Fitting a nanobody to a helix-turn-helix protein

A protein surface that mixes small hydrophobic side chains with amides and charged groups poses a chemical problem: a binder must cover the nonpolar atoms without leaving the polar ones short of partners. The target here, a helix-turn-helix protein from Enterobacterales (possibly one domain of it), has such a surface. The binder is a nanobody of 113 residues.

Target sequence: MNLCDYLKLNNISQSDYALAAGVSQGFVSQVISGRYKPKGRNAIRWAEATNWNVTPHELNSDDYPNITDGIPKNQSVA

Starting nanobody: DVQLQASGGGSVQAGGSLRLSCVASQNISRFLFMGWYRQVPGSQRERVALIRKYGTDYAGSVEGRFTISRDNAKNSIYLQMNNLKPEDSAVYYCRAVGGGTYWGQGTQVTVSS

The two are predicted to dock like this:
């Protein structure tokens, strides 16, 4: 699912997501509007901040062209 | 359904220490972040400290004096408050965000000069 739908489904504000991902709310707004894509390792951090409900591919298909690219295949961090 | 139970408040003289605890009814590793907020009467709640997978953040007024930590095995976060000042007096709330937003009940901290 895209980031906008994830935040709505989970009742999470853009500012709270920005706190979780360690970025500014302005960057979150730009990503949601489609004006910016998180690049490289930033896309992984943004995806991990959704517990992988939004994938690196869904955030930046240029850097992560396959659906599962950047997603850990091992057990969750417990 | 997530319940958060905060405890450890009390009265202390300036320069003293307190340790707040917040126990979650579910595994805290599921949350995007948890944190401590405080509120004095007539003001909005303010963020004091937050803990997430990538690290911690503090309000400037408490940095160097307060430490947030977590224990996944006990489903708990803590706030160690050192060198307390009268302006730290407030009701302290724990918060969790992930699959919703959840608040604990407040615990009163009172610091006398």
């Amino acid at each position: 699912m895209n980031l906008c739908d994830y935040l709505k489904l989970n009742n999470i504000s853009q500012s709270d997501y920005a706190l979780a991902a360690g970025v500014s709310q302005g960057f979150v707004s730009q990503v949601i509007s489609g004006r910016y894509k998180p690049k490289g390792r930033n896309a992984i951090r943004w995806a991990e901040a959704t517990n992988w409900n939004v994938t690196p591919h869904e955030l930046n298909s240029d850097d992560y062209p396959n659906i599962t690219d950047g997603i850990p295949k091992n057990q969750s961090v417990a | 359904d997530v319940q958060l139970q905060a405890s450890g408040g009390g009265s202390v003289q300036a320069g003293g220490s307190l340790r707040l605890s917040c126990v979650a009814s579910q595994n805290i590793s599921r949350f995007l972040f948890m944190g401590w907020y405080r509120q004095v009467p007539g003001s909005q709640r303010e963020r004091v400290a937050l803990i997430r997978k990538y690290g911690t953040d503090y309000a400037g007024s408490v940095e160097g004096r307060f430490t947030i930590s977590r224990d996944n095995a006990k489903n708990s976060i803590y706030l160690q408050m050192n060198n307390l000042k009268p302006e730290d007096s407030a009701v302290y709330y724990c918060r969790a965000v992930g699959g919703g937003t959840y608040w604990g009940q407040g615990t009163q901290v009172t610091v006398s000069s």

All structures and changes in binding described here are computed predictions, not experimental observations. Residues are numbered sequentially along each chain, not by an antibody scheme. Each design is made from, and compared with, the best so far, called the baseline.

If the binder is given F33Y/R52S/G99N, it will likely bind the target worse. In the baseline, Phe33 of CDR1 rests against the target's Asp16, Leu19 and Ala20, Arg52 of CDR2 also meets Ala20, and Gly99 of CDR3 grazes the target's Asn10. The variant cannot be placed reliably on the target, so the loss cannot be traced to any one mutation.

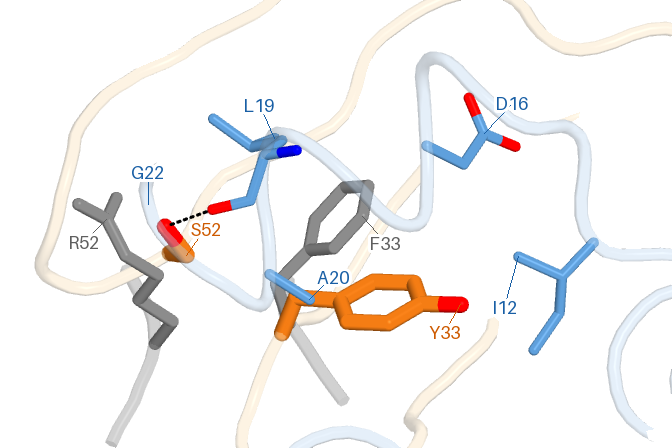
F33Y and R52S near the target's Asp16, Leu19 and Ala20, with old side chains in gray, new ones in orange and target residues in blue. These views use one predicted model apiece and draw its polar contacts as dashes; the text follows the consensus of the predictions, so the two can differ.

According to the prediction, L32Y/G99K/G100P binds worse than the baseline. The binder's Leu32 originally lies against the target's Ala20 and Thr50, while its Gly100 shares a main-chain hydrogen bond with the target's Asn10. Tyrosine adds bulk, and proline restricts the backbone and lacks an amide hydrogen. Either could disturb the fit, but no dependable structure of this complex is available to check.

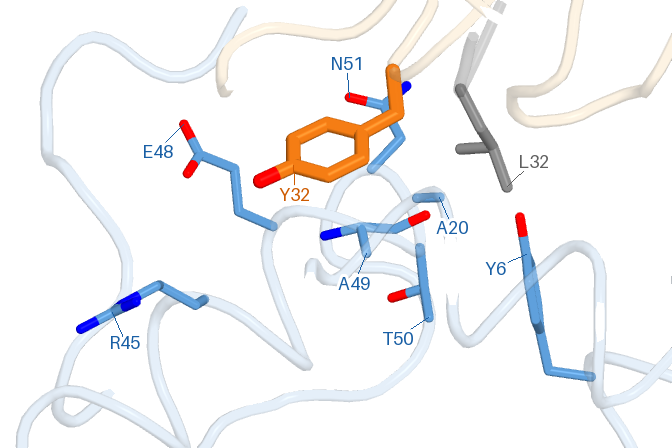
L32Y near the target's Tyr6, Ala20, Ala49 and Thr50.

Once L32M/R52T/G99S is in place, the binder is predicted to hold the target more tightly. The nanobody shifts, and its Met32 reaches a largely hydrophobic patch formed by the target's Tyr6, Ile12, Tyr17, Ala20 and Ala49. Thr52 contacts the target's Leu19 as well as Ala20 and hydrogen-bonds to the Leu19 backbone. Ser99 meets the target's Asn51 and bonds through its own backbone to Asn53, while the binder's framework residue Arg47 gains a salt bridge to the target's Asp16. The three mutations share the credit and enter the baseline together.

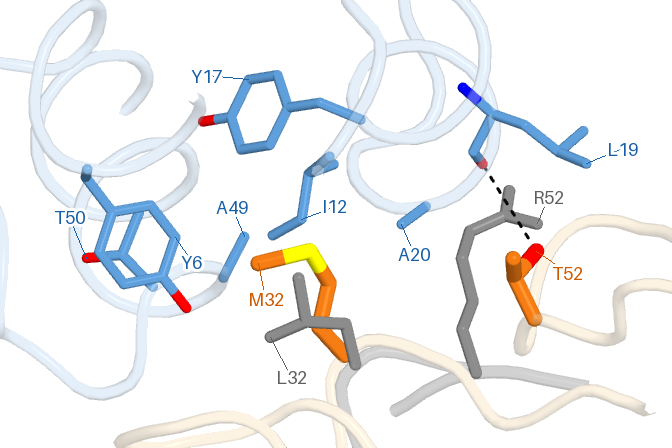
L32M and R52T with the target's Tyr6, Ile12, Tyr17, Leu19, Ala20 and Ala49.

Versus the baseline, G100F is probably an equally good binder. Since the shift, Gly100 only brushes the target's Asn10, and phenylalanine adds merely glancing contacts with its Val77 and Ala78. A salt bridge and a hydrogen bond appear elsewhere without net benefit, and the mutation is not kept.

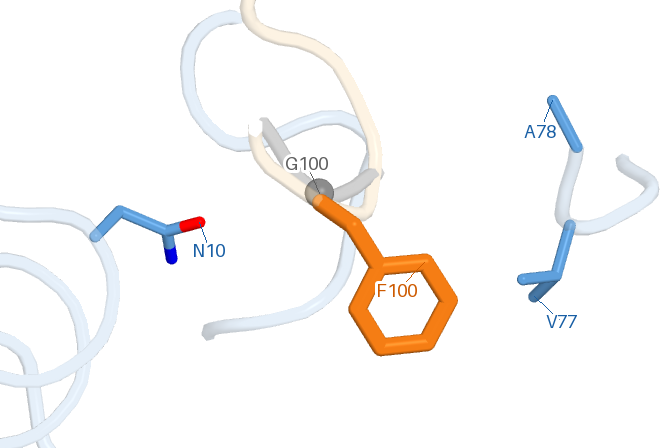
G100F near the target's Asn10, Val77 and Ala78.

Against the baseline, M32L likely ties on binding. Leucine keeps the contacts with the target's Tyr17, Ala20 and Ala49 but gives up Tyr6 and Ile12. Either aliphatic side chain seems adequate, which suggests that the earlier gain owes more to binder positions 52 or 99. Met32 stays.

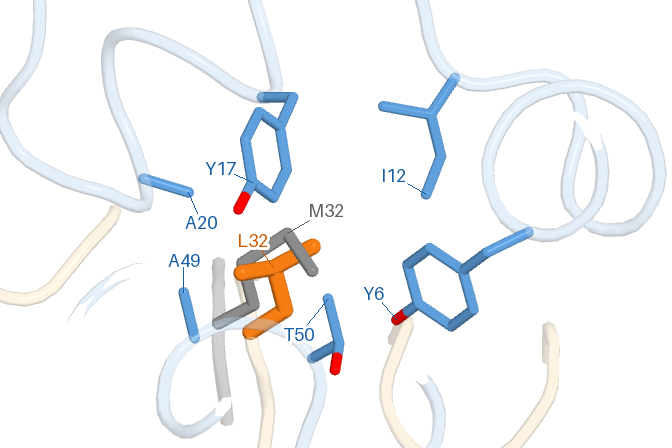
M32L with the target's Tyr6, Ile12, Tyr17, Ala20 and Ala49.

The Y54F/T56D design, set against the baseline, is predicted to be an equivalent binder. In CDR2, phenylalanine covers the target's Ala20, Ala21 and Gly22 just as tyrosine does, so the hydroxyl appears dispensable. Binder residue 56 hardly reaches the target's Leu19 in either form. Neither mutation is retained.

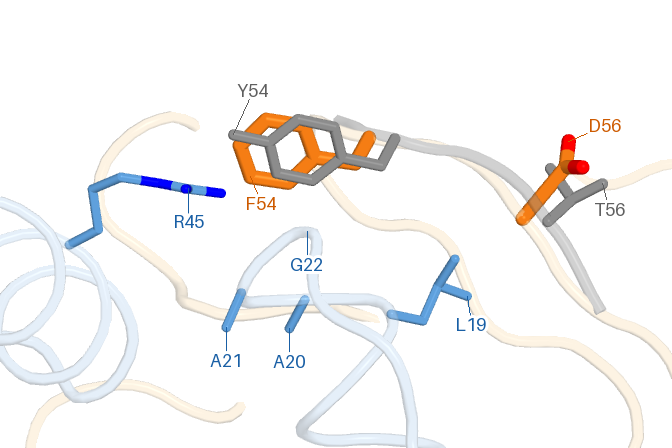
Y54F and T56D beside the target's Leu19, Ala20, Ala21 and Gly22.

If the binder is given Y54K/G100S, it will likely bind the target better. Lys54 keeps the ring's contacts with the target's Ala21 and Gly22, and Ser100, like glycine, scarcely meets the target's Asn10. The new contacts lie elsewhere: the binder's Arg30 backbone bonds to the target's Asn51, and its Val97 and Thr101 engage Asn10, by packing and by a hydrogen bond respectively. The benefit may thus come indirectly, from how the loops settle. Both mutations join the baseline.

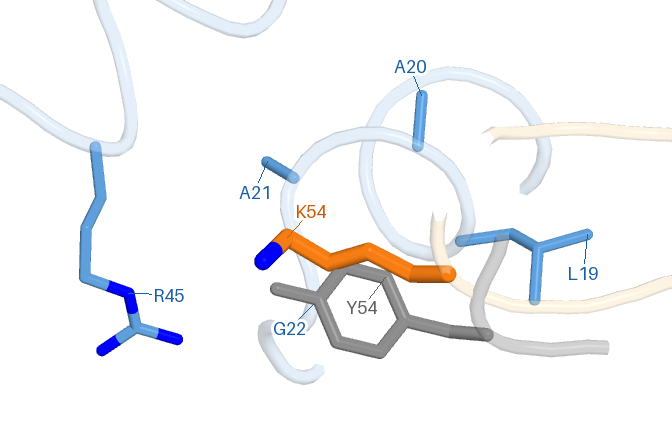
Y54K near the target's Ala20, Ala21, Gly22 and Arg45.

According to the prediction, F33M binds better than the baseline. Phe33 by now leans only on the target's Ile12, whereas methionine reaches both Ile12 and Asp16. A flexible chain plausibly follows this surface better than a rigid ring. The binder's Arg95 loses a hydrogen bond to the backbone of the target's Asn11, but Met33 is carried forward.

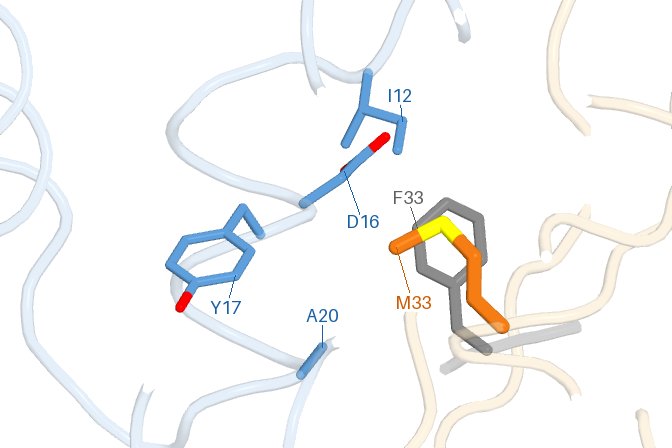
F33M with the target's Ile12, Asp16, Tyr17 and Ala20.

Once R30V is introduced, the binder is expected to bind more tightly. This CDR1 position hydrogen-bonds to the target's Asn51 through its backbone both before and after, so the contacts do not explain the gain. Val30 becomes part of the baseline.

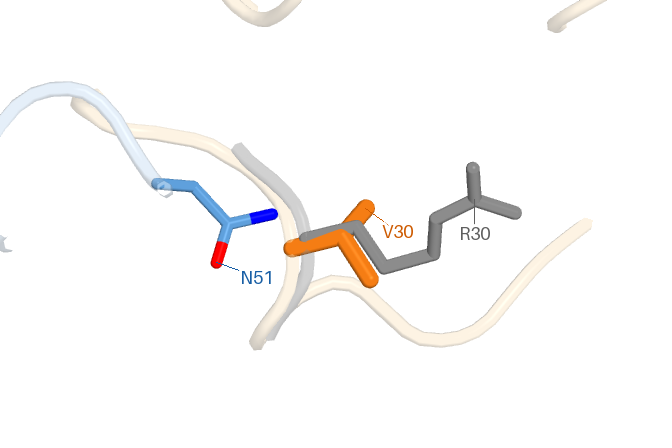
R30V beside the target's Asn51.

Versus the baseline, T101R is probably a much weaker binder. Thr101 in CDR3 hydrogen-bonds to the target's Asn10 through both its backbone and its hydroxyl. Arginine keeps the backbone bond but replaces the hydroxyl's bond with simple packing. The asparagine appears to need a short, precisely placed polar partner, and Thr101 remains.

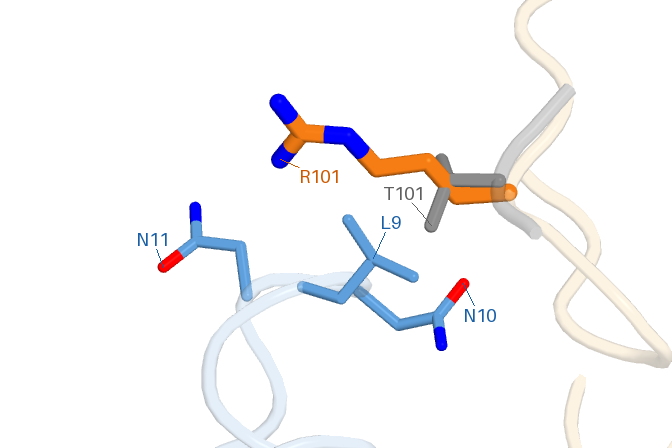
T101R with the target's Leu9, Asn10 and Asn11.

Against the present baseline, M32L likely ties on binding. Both side chains contact the target's Tyr6, Tyr17 and Ala49, with leucine exchanging Ile12 and Thr50 for Ala20. The binder also loses the bond from Val30 to the target's Asn51 and the contact of Lys54 with its Ala21, at no evident net cost. The patch again seems to accept either residue, and the baseline is unchanged.

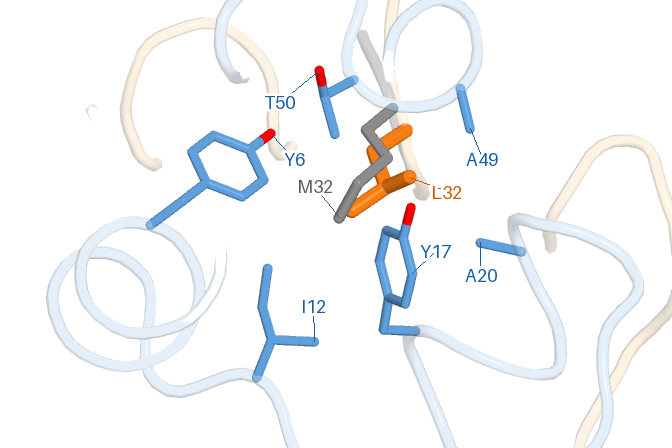
M32L among the target's Tyr6, Ile12, Tyr17, Ala20, Ala49 and Thr50.

The T52S/S100T design, set against the baseline, is predicted to be a weaker binder. Serine lacks threonine's methyl group and keeps the target's Ala20 but loses Leu19, while the binder's Met33 parts from the target's Ile12. Binder residue 100 stays on the fringe. Lost hydrophobic packing is a reasonable explanation, although the two mutations are not separated. Both are dropped.

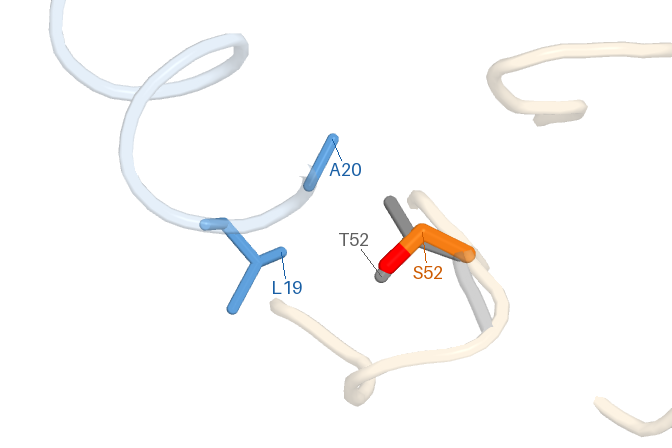
T52S beside the target's Leu19 and Ala20.

If the binder is given V30N/T52S/R95Y, it will likely bind far worse. In the baseline, Val30 bonds to the target's Asn51, Thr52 covers its Leu19 and Ala20, and Arg95 in CDR3 donates a hydrogen bond to its Asn10 backbone. Disturbing all of these at once may be too costly, but the variant has no trustworthy placement from which to judge. The baseline stands.

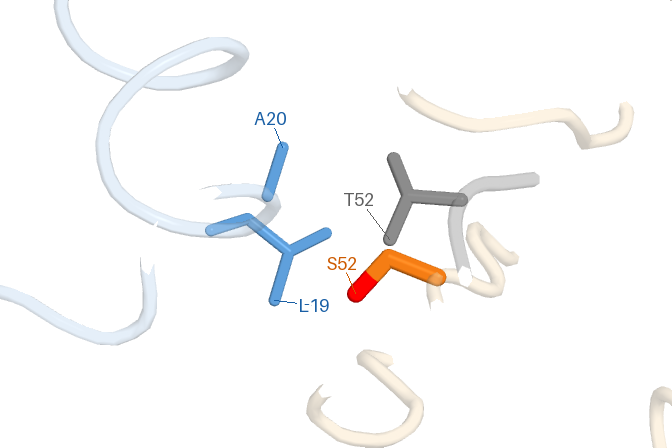
T52S with the target's Leu19 and Ala20.

According to the prediction, T52R binds far worse than the baseline. Arginine hydrogen-bonds to the backbone of the target's Leu19 and lies against Ala20 and Gly22, but gives up threonine's packing on Leu19. The nanobody shifts, breaking the salt bridge from its Arg47 to the target's Asp16 and moving its Met33 off the target's Ile12. This single mutation suggests that a long side chain here upsets the seating of the whole interface, even while making good local contacts. Thr52 is kept.

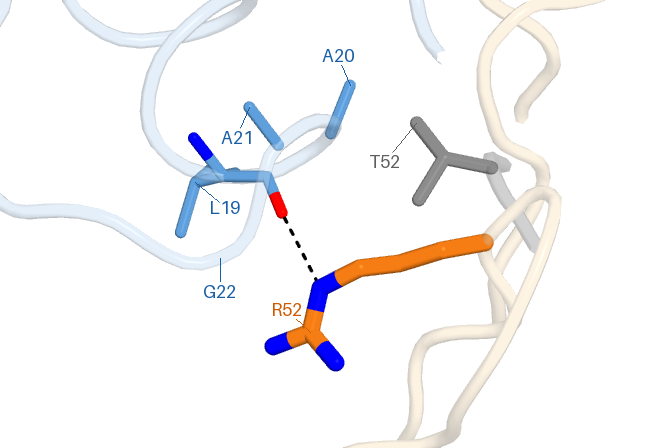
T52R with the target's Leu19, Ala20, Ala21 and Gly22.

Once M32L/M33L/S99R is made, the binder is predicted to bind more tightly. Leu32 again trades the target's Ile12 and Thr50 for Ala20, and Leu33 only skims the target's Ile12 and Asp16, where methionine sits closer. Arg99 lies against the target's Asn53, replacing the scattered light contacts of serine. Backbone hydrogen bonds to the target's Asn51 and Asn53 are lost, so the contacts explain the gain poorly. Since M32L alone ties, the benefit probably involves binder position 33, 99 or both. All three mutations enter the baseline.

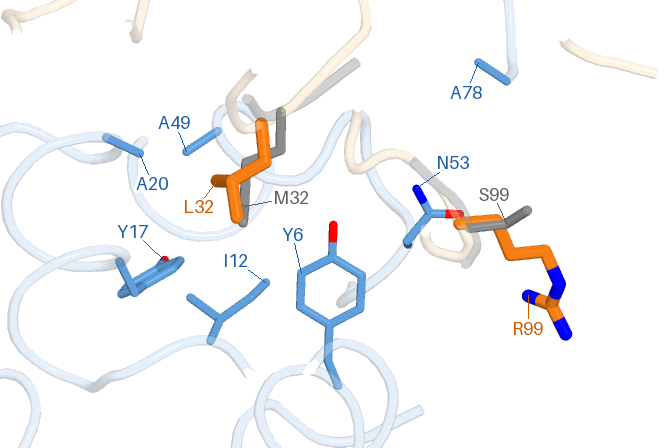
M32L and S99R with the target's Tyr6, Tyr17, Ala20, Ala49 and Asn53.

Versus the baseline, T52R/R99G/T101S is probably a far weaker binder. It replaces the residues that meet the target's Leu19 and Ala20, Asn53, and Asn10, respectively, and yields no reliable complex. T52R is the natural suspect given its effect alone, though the other mutations may contribute. None is kept.

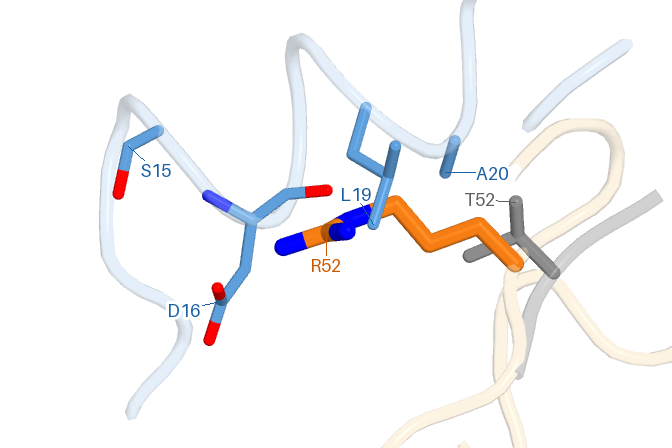
T52R, with the variant laid onto the baseline's pose, near the target's Ser15, Asp16, Leu19 and Ala20.

The best design overall carries R30V/F33L/R52T/Y54K/G99R/G100S, with position 32 back at leucine. It is predicted to bind far better than the starting nanobody, and its interface is modelled with confidence.

Final nanobody: DVQLQASGGGSVQAGGSLRLSCVASQNISVFLLMGWYRQVPGSQRERVALITKKGTDYAGSVEGRFTISRDNAKNSIYLQMNNLKPEDSAVYYCRAVGRSTYWGQGTQVTVSS

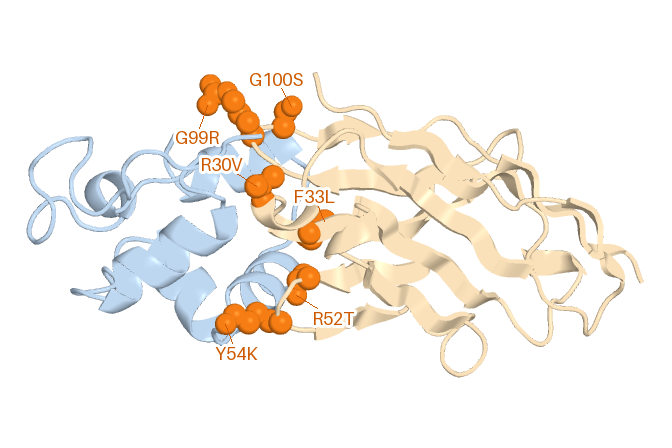
The whole final complex, with the target in pale blue, the binder in pale orange and side chains that differ from the start as orange spheres.

For this target, the predictions favor aliphatic packing bordered by well-placed polar groups. Binder position 32 takes leucine or methionine against the target's Tyr6, Tyr17, Ala20 and Ala49. Position 33 prefers methionine to phenylalanine and holds leucine in the best combination, while position 52 favors compact threonine over the target's Leu19 and Ala20. Around this center, the binder's Thr101, Arg95 and Val97 converge on the target's Asn10, its Gly98 backbone bonds to the target's Tyr6, and its Arg47 pairs with the target's Asp16. Valine is favored over arginine at binder position 30, whereas Lys54, Arg99 and Ser100 are supported only in combination with other mutations. The predictions argue most clearly against arginine at binder positions 52 and 101, where the small threonine side chain appears to supply the packing or the hydrogen bond that the target needs.